The target was a DUF1801 domain-containing protein from Sphingobacteriaceae.

Target sequence: MYARAVESKQTAQNLLSILEKQEQSAFVLGYKGATKMVMAKHVFNPFTKLSYFNAGKKMLNTAISKDNGNVELVFLRYATQMSAPSILGYNRHIEADKKLILRSLTNDEIDEQLAKTIVSFMKQQKLTPEEKQQLTTIAK

Starting minibinder: SEEAEEVRALREMVDYLLEHDPKQAGRMRRFLRRNNGMDIDTITDEQLAQLADDPGFADFLDWLLVLPQ

Backbone model:
Amino acid sequence: MYARAVESKQTAQNLLSILEKQEQSAFVLGYKGATKMVMAKHVFNPFTKLSYFNAGKKMLNTAISKDNGNVELVFLRYATQMSAPSILGYNRHIEADKKLILRSLTNDEIDEQLAKTIVSFMKQQKLTPEEKQQLTTIAK
Amino acid sequence: SEEAEEVRALREMVDYLLEHDPKQAGRMRRFLRRNNGMDIDTITDEQLAQLADDPGFADFLDWLLVLPQ
Repeated sequence: MYARAVESKQTAQNLLSILEKQEQSAFVLGYKGATKMVMAKHVFNPFTKLSYFNAGKKMLNTAISKDNGNVELVFLRYATQMSAPSILGYNRHIEADKKLILRSLTNDEIDEQLAKTIVSFMKQQKLTPEEKQQLTTIAK
Repeated sequence: SEEAEEVRALREMVDYLLEHDPKQAGRMRRFLRRNNGMDIDTITDEQLAQLADDPGFADFLDWLLVLPQ
């Protein structure tokens, strides 16, 4: 459902509504935060964009602090950092998050479906030759 | 409130630019001085609230915000 929210404002709004009704675990909070940052992509008003982005960033960081080392949440933060304009200053965890994700993939510590999603996303990013080699080895 | 959250988000962006992005801070400094008579280095939350209702500043901010696709 989250992947469709990236492409559709209506899906993003629906996902926020569903997440708001769930018990507010770190996982639910993390996806709420990510989905709010997706909403920033769907709105026109730049002040509304900033509000959604800022709220989402804080929620996702809080979720990760509550569930330290959750690779799915860390991947959400990695992906949202890679998508954000640099002037928002949301880029401080990129290298640490990437390092944790690649280590977890290499050690086969990630659910197979999630691993496929992560690998697919990372192949679209600008990576060092070493990082590209790691992904090629994992994907094999 | 929605307005208060917009002001806080603007404040965070301004603070980041002043500390970490002098080129973009410079662009915003010149814009605010020329168009709003405001000094970015001493800008108040009241002034940020005025900017949140300013169409000219909204257009400028839209230019600054280059969102990855």

All structures and mutation effects described here were predicted by computation, not measured.

## Trial 1: Y16E

For the Y16E variant, predicted binding deteriorated relative to the starting design, which served as the first reference. Y16, in binder helix 1, had rested against target I87 and G89, and with glutamate there the binder could not be placed reliably. Losing the aromatic ring's cover over I87 may have been the cost.

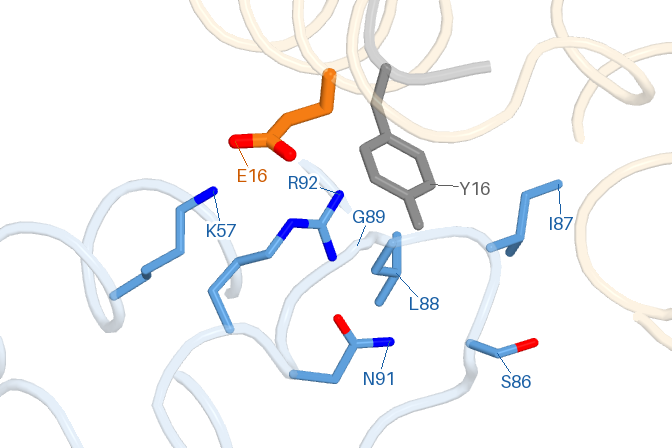
Y16E near target I87, G89 and R92, with the old side chain gray, the new one orange and target residues blue. Here and below, any dashes link polar atoms that lie close in one sampled model; the description keeps to bonds found in a majority of the models.

## Trial 2: L65W

Against the reference, L65W was predicted to bind more weakly. L65, in binder helix 4, had nestled among target P46, I87 and L88. Tryptophan is also hydrophobic but much bulkier, and the lack of a dependable modelled complex suggested that it did not fit this patch.

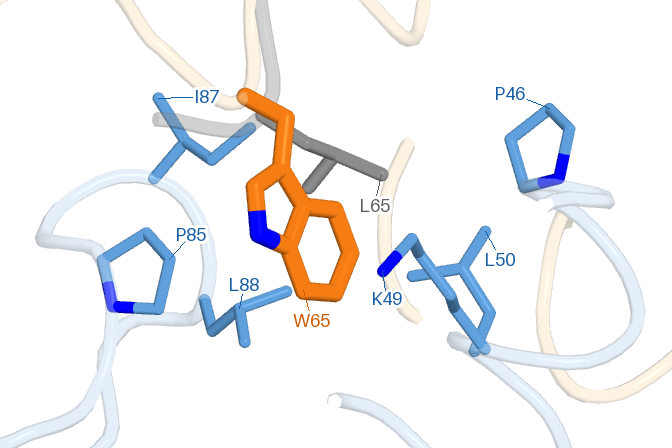
L65W with target P46, I87 and L88.

## Trial 3: A58S

When A58S was made, binding was expected to be poorer. The methyl group of A58, in binder helix 4, had touched target F47, whereas the serine variant had no well-defined binding position. A hydroxyl pressed against a nonpolar ring may give up water without gaining a good hydrogen bond.

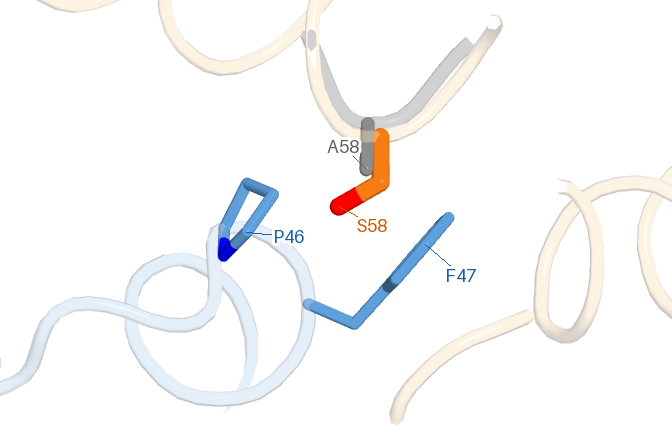
A58S beside target P46 and F47.

## Trial 4: L51V

With L51V applied, computed binding was reduced. L51, in binder helix 3, had only grazed target F47, yet shortening it left the binder's placement uncertain. So marginal a contact did not explain the result.

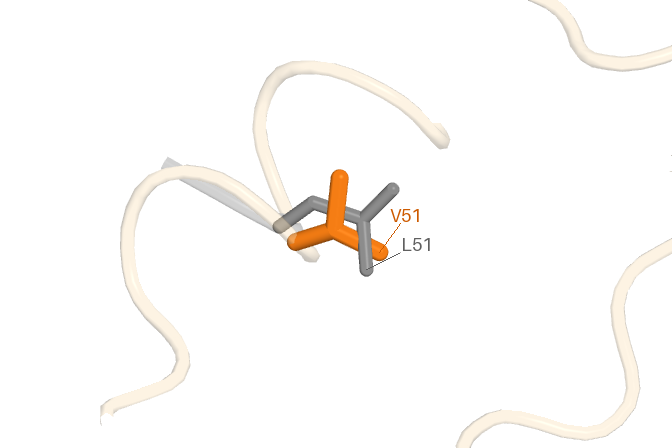
L51V, with no target residue near enough to be drawn.

## Trial 5: L61Q

According to the structural model, L61Q decreased binding. L61, in binder helix 4, had lain against target P46 and F47, and the variant gave no trustworthy complex. Neither target side chain offers a conventional hydrogen-bond partner, so a polar amide probably suited them poorly. The starting design remained the reference.

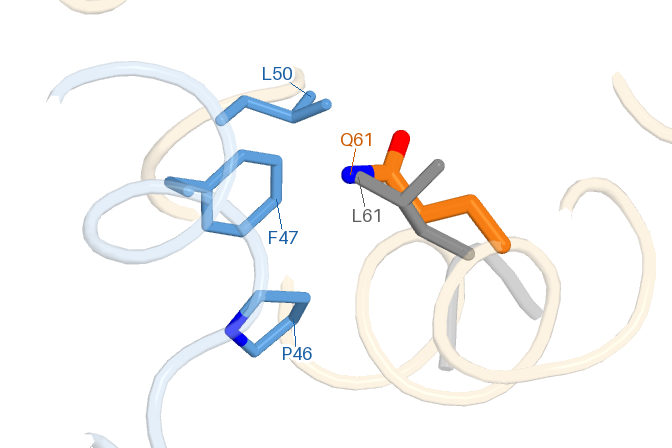
L61Q, overlaid on the earlier design's pose, with target P46, F47 and L50.

## Trial 6: E6I

For the E6I variant, predicted binding improved. Position 6, in binder helix 1, touched target F47 both before and after, but isoleucine offered the ring a wholly nonpolar neighbour in place of a charged one, probably a better match. Elsewhere, binder L64 gained contact with target I87, while binder A52 drew away from F47. E6I was carried forward in the new reference.

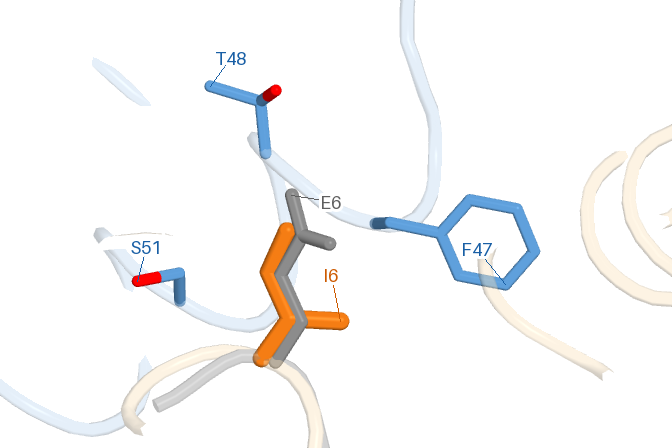
E6I with target F47, T48 and S51.

## Trial 7: L10F/A52W

Compared with the reference, L10F/A52W was predicted to bind far more weakly. L10, in binder helix 1, had contacted target F47 and L50, while A52, in helix 3, had only skimmed F47. With both enlarged, no reliable binding arrangement emerged. The new rings may have crowded the space around F47, although this trial could not divide the blame between them.

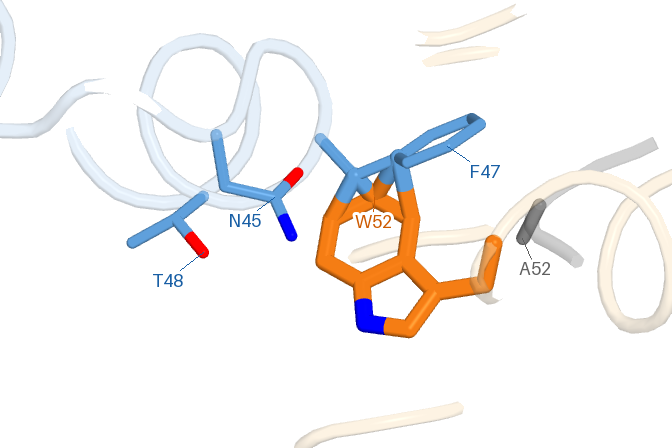
A52W with target N45, F47 and T48.

## Trial 8: E12D/Q69N

When E12D/Q69N was made, binding was expected to be poorer. E12, in binder helix 1, had formed salt bridges with target K57 and K58; the shorter aspartate lost them and merely brushed target N54. At the binder's tail, where Q69 had no steady partner, N69 hydrogen-bonded to the backbone of target M82 and A84 and touched P85. The lost charge pairing may have outweighed these gains at a flexible terminus, but neither mutation was tested alone.

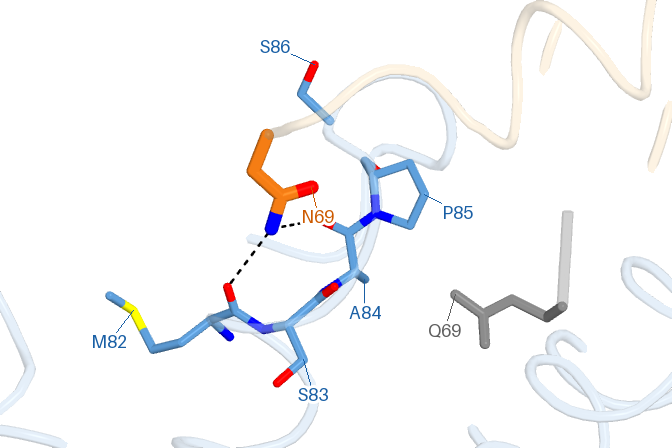
Q69N, with the old binder overlaid on the new pose, near target M82, A84 and P85.

## Trial 9: Y16E/Q24N

With Y16E/Q24N applied, computed binding was enhanced. Binder E16 gave up the tyrosine's contact with target I87, stayed against G89 and formed a salt bridge with R92. N24, in binder helix 2, touched I87 as glutamine had. One helical turn from E16, binder H20 now leaned on target R92 and hydrogen-bonded to it.

Engaging this arginine plausibly helped. However, Y16E alone had been unfavorable in trial 1, so its effect apparently depended on Q24N, the earlier E6I, or both. The reference became E6I/Y16E/Q24N.

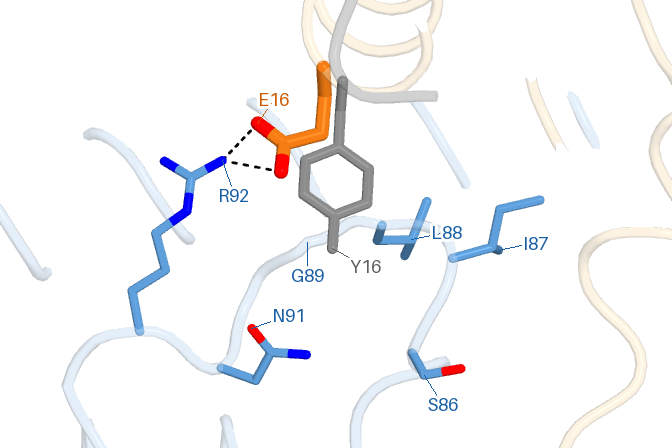
Y16E with target I87, G89 and R92.

## Trial 10: L61F

According to the structural model, L61F greatly decreased binding. Binder F61 kept the leucine's contacts with target P46 and F47 and also reached L50, so the contacts alone did not explain the drop. The larger, rigid ring may have strained the fit, since touching more residues need not mean fitting them better.

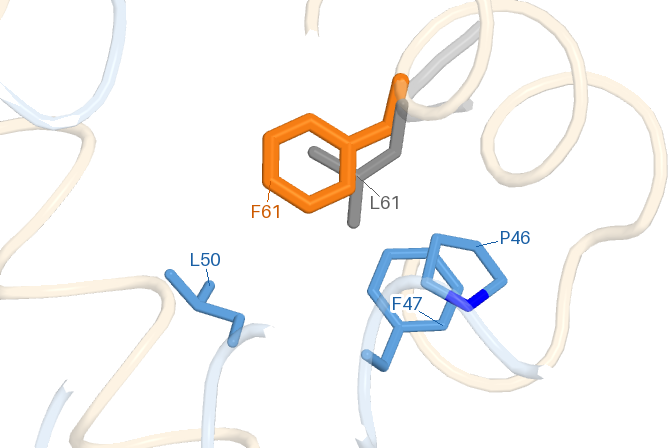
L61F with target P46, F47 and L50.

## Trial 11: L51V

For the L51V variant of the current reference, predicted binding was about unchanged. Leucine and valine at this binder position both made only glancing contact with target F47. The same mutation had been harmful in trial 4, so perhaps the improved interface tolerated it more easily. The reference kept L51.

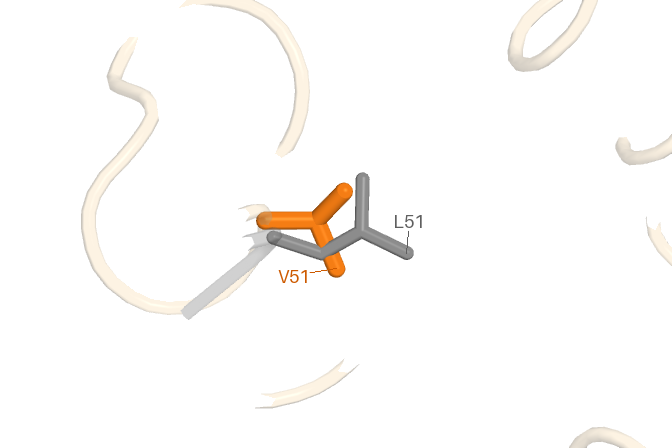
L51V, with no target residue close enough to appear.

## Trial 12: N24I

Against the reference, N24I was predicted to bind far more weakly. Binder N24 had sat against target I87, and the isoleucine variant could not be positioned with any certainty. A hydrophobic partner for I87 looks attractive, but a side chain that branches close to the backbone may have had the wrong shape, or the site may have needed the polar amide shared by glutamine and asparagine.

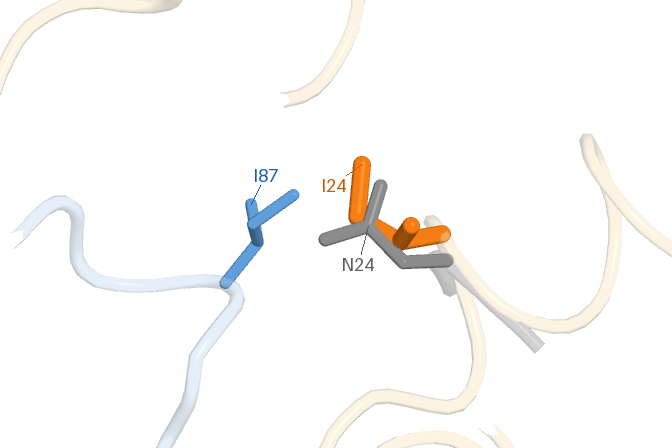
N24I beside target I87.

## Trial 13: A52W

When A52W was made alone, binding was expected to be poorer. Tryptophan in binder helix 3 made a fuller contact with target F47 than alanine had, but its bulk may have disturbed the other binder residues around that ring. This was consistent with A52W causing some of the larger loss in trial 7, although the reference had since changed.

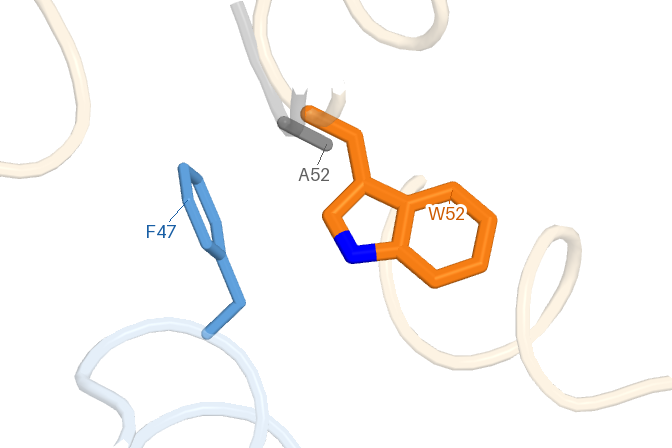
A52W beside target F47.

## Trial 14: A9Q/L61Q

With A9Q/L61Q applied, computed binding was sharply reduced. A9, in binder helix 1, had fitted against target L50 and N54, and binder L61 against P46 and F47. The double mutant had no convincing placement. L61Q had already been unfavorable alone, and glutamine may also have been too long for position 9, but that contribution was not isolated.

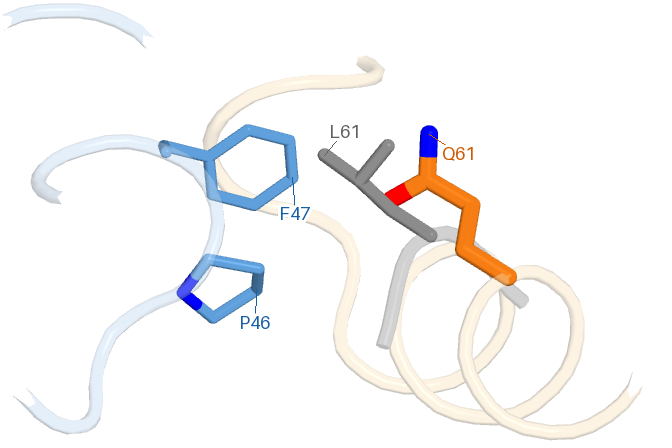
L61Q, overlaid on the earlier design's pose, with target P46 and F47.

## Trial 15: A52V

According to the structural model, A52V left binding essentially unaffected. Valine reached target F47, which binder A52 had scarcely met, but the added contact brought no clear benefit. Position 52 seemed to have room for a modest side chain, though not for tryptophan. The reference kept alanine.

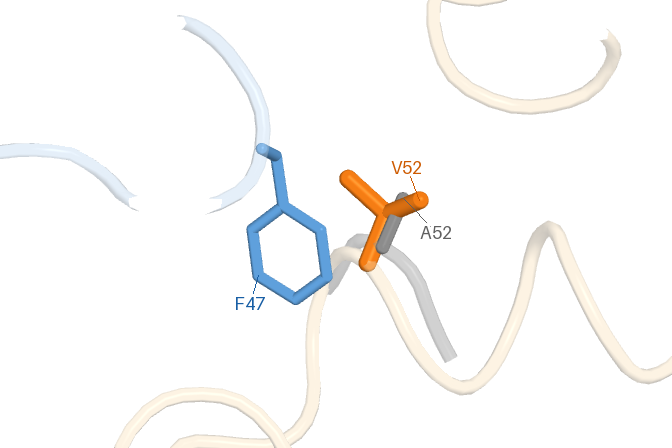
A52V beside target F47.

## Trial 16: H20K

For the H20K variant, predicted binding deteriorated severely. H20, in binder helix 1, had lain against target R92 and hydrogen-bonded to it. Histidine is mostly neutral and can accept a hydrogen bond from arginine, whereas lysine put a positive charge close to another. Repulsion and the lost interaction probably both contributed.

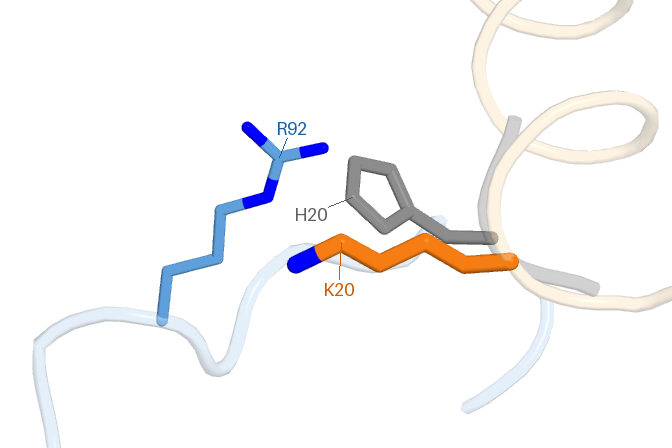
H20K beside target R92.

## Trial 17: L61I

Compared with the reference, L61I was predicted to bind more strongly. Binder I61 kept its contact with target P46 but not F47, and binder E12 lost its salt bridge to target K57, so the contacts did not account for the gain. Given the glutamine and phenylalanine results, the site seemed to prefer a medium-sized aliphatic side chain, with isoleucine's shape perhaps seating helix 4 better. L61I was kept.

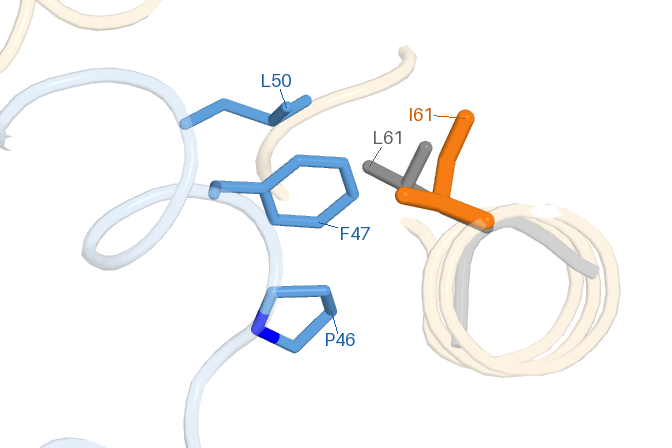
L61I with target P46, F47 and L50.

## The final design

The best design was E6I/Y16E/Q24N/L61I. It was predicted to bind far better than the start, and its interface was modelled with confidence.

Final sequence: SEEAEIVRALREMVDELLEHDPKNAGRMRRFLRRNNGMDIDTITDEQLAQLADDPGFADFIDWLLVLPQ

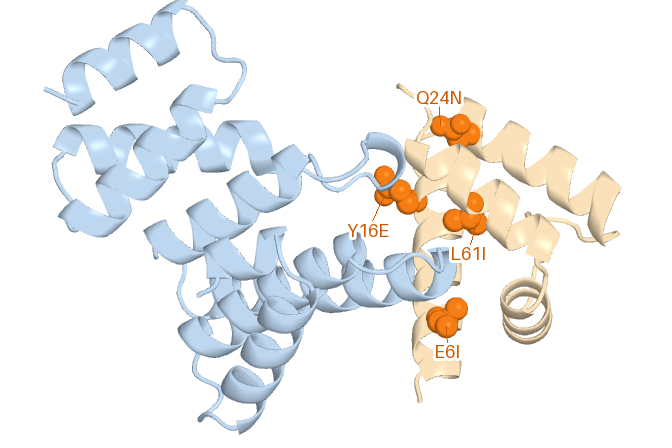
The final complex, with the target pale blue, the binder pale orange and the side chains of E6I/Y16E/Q24N/L61I as orange spheres.

## What the target wanted

The predictions favored close-fitting nonpolar side chains around target P46, F47 and L50. Binder I6, L10, F57 and A58 surrounded F47, I61 met P46, and A9 and M13 covered L50. Isoleucine was the best residue tried at positions 6 and 61, and alanine was preferred to serine at 58. A second hydrophobic patch, target I87 and L88, was served by binder L17, L64 and L65, with an amide side chain alongside at position 24.

The target's basic residues called for complementary partners. The favored designs had a glutamate at binder position 12 reaching target K58, and E16 with H20 beside target R92, although E16 was favored only in the company of I6 and N24.

The predictions argued against large aromatic residues at binder positions 52, 61 and 65, polar residues at 58 and 61, isoleucine at 24, and a positive charge at 20. Across the series, they rewarded suitable size, shape and charge more consistently than added contacts.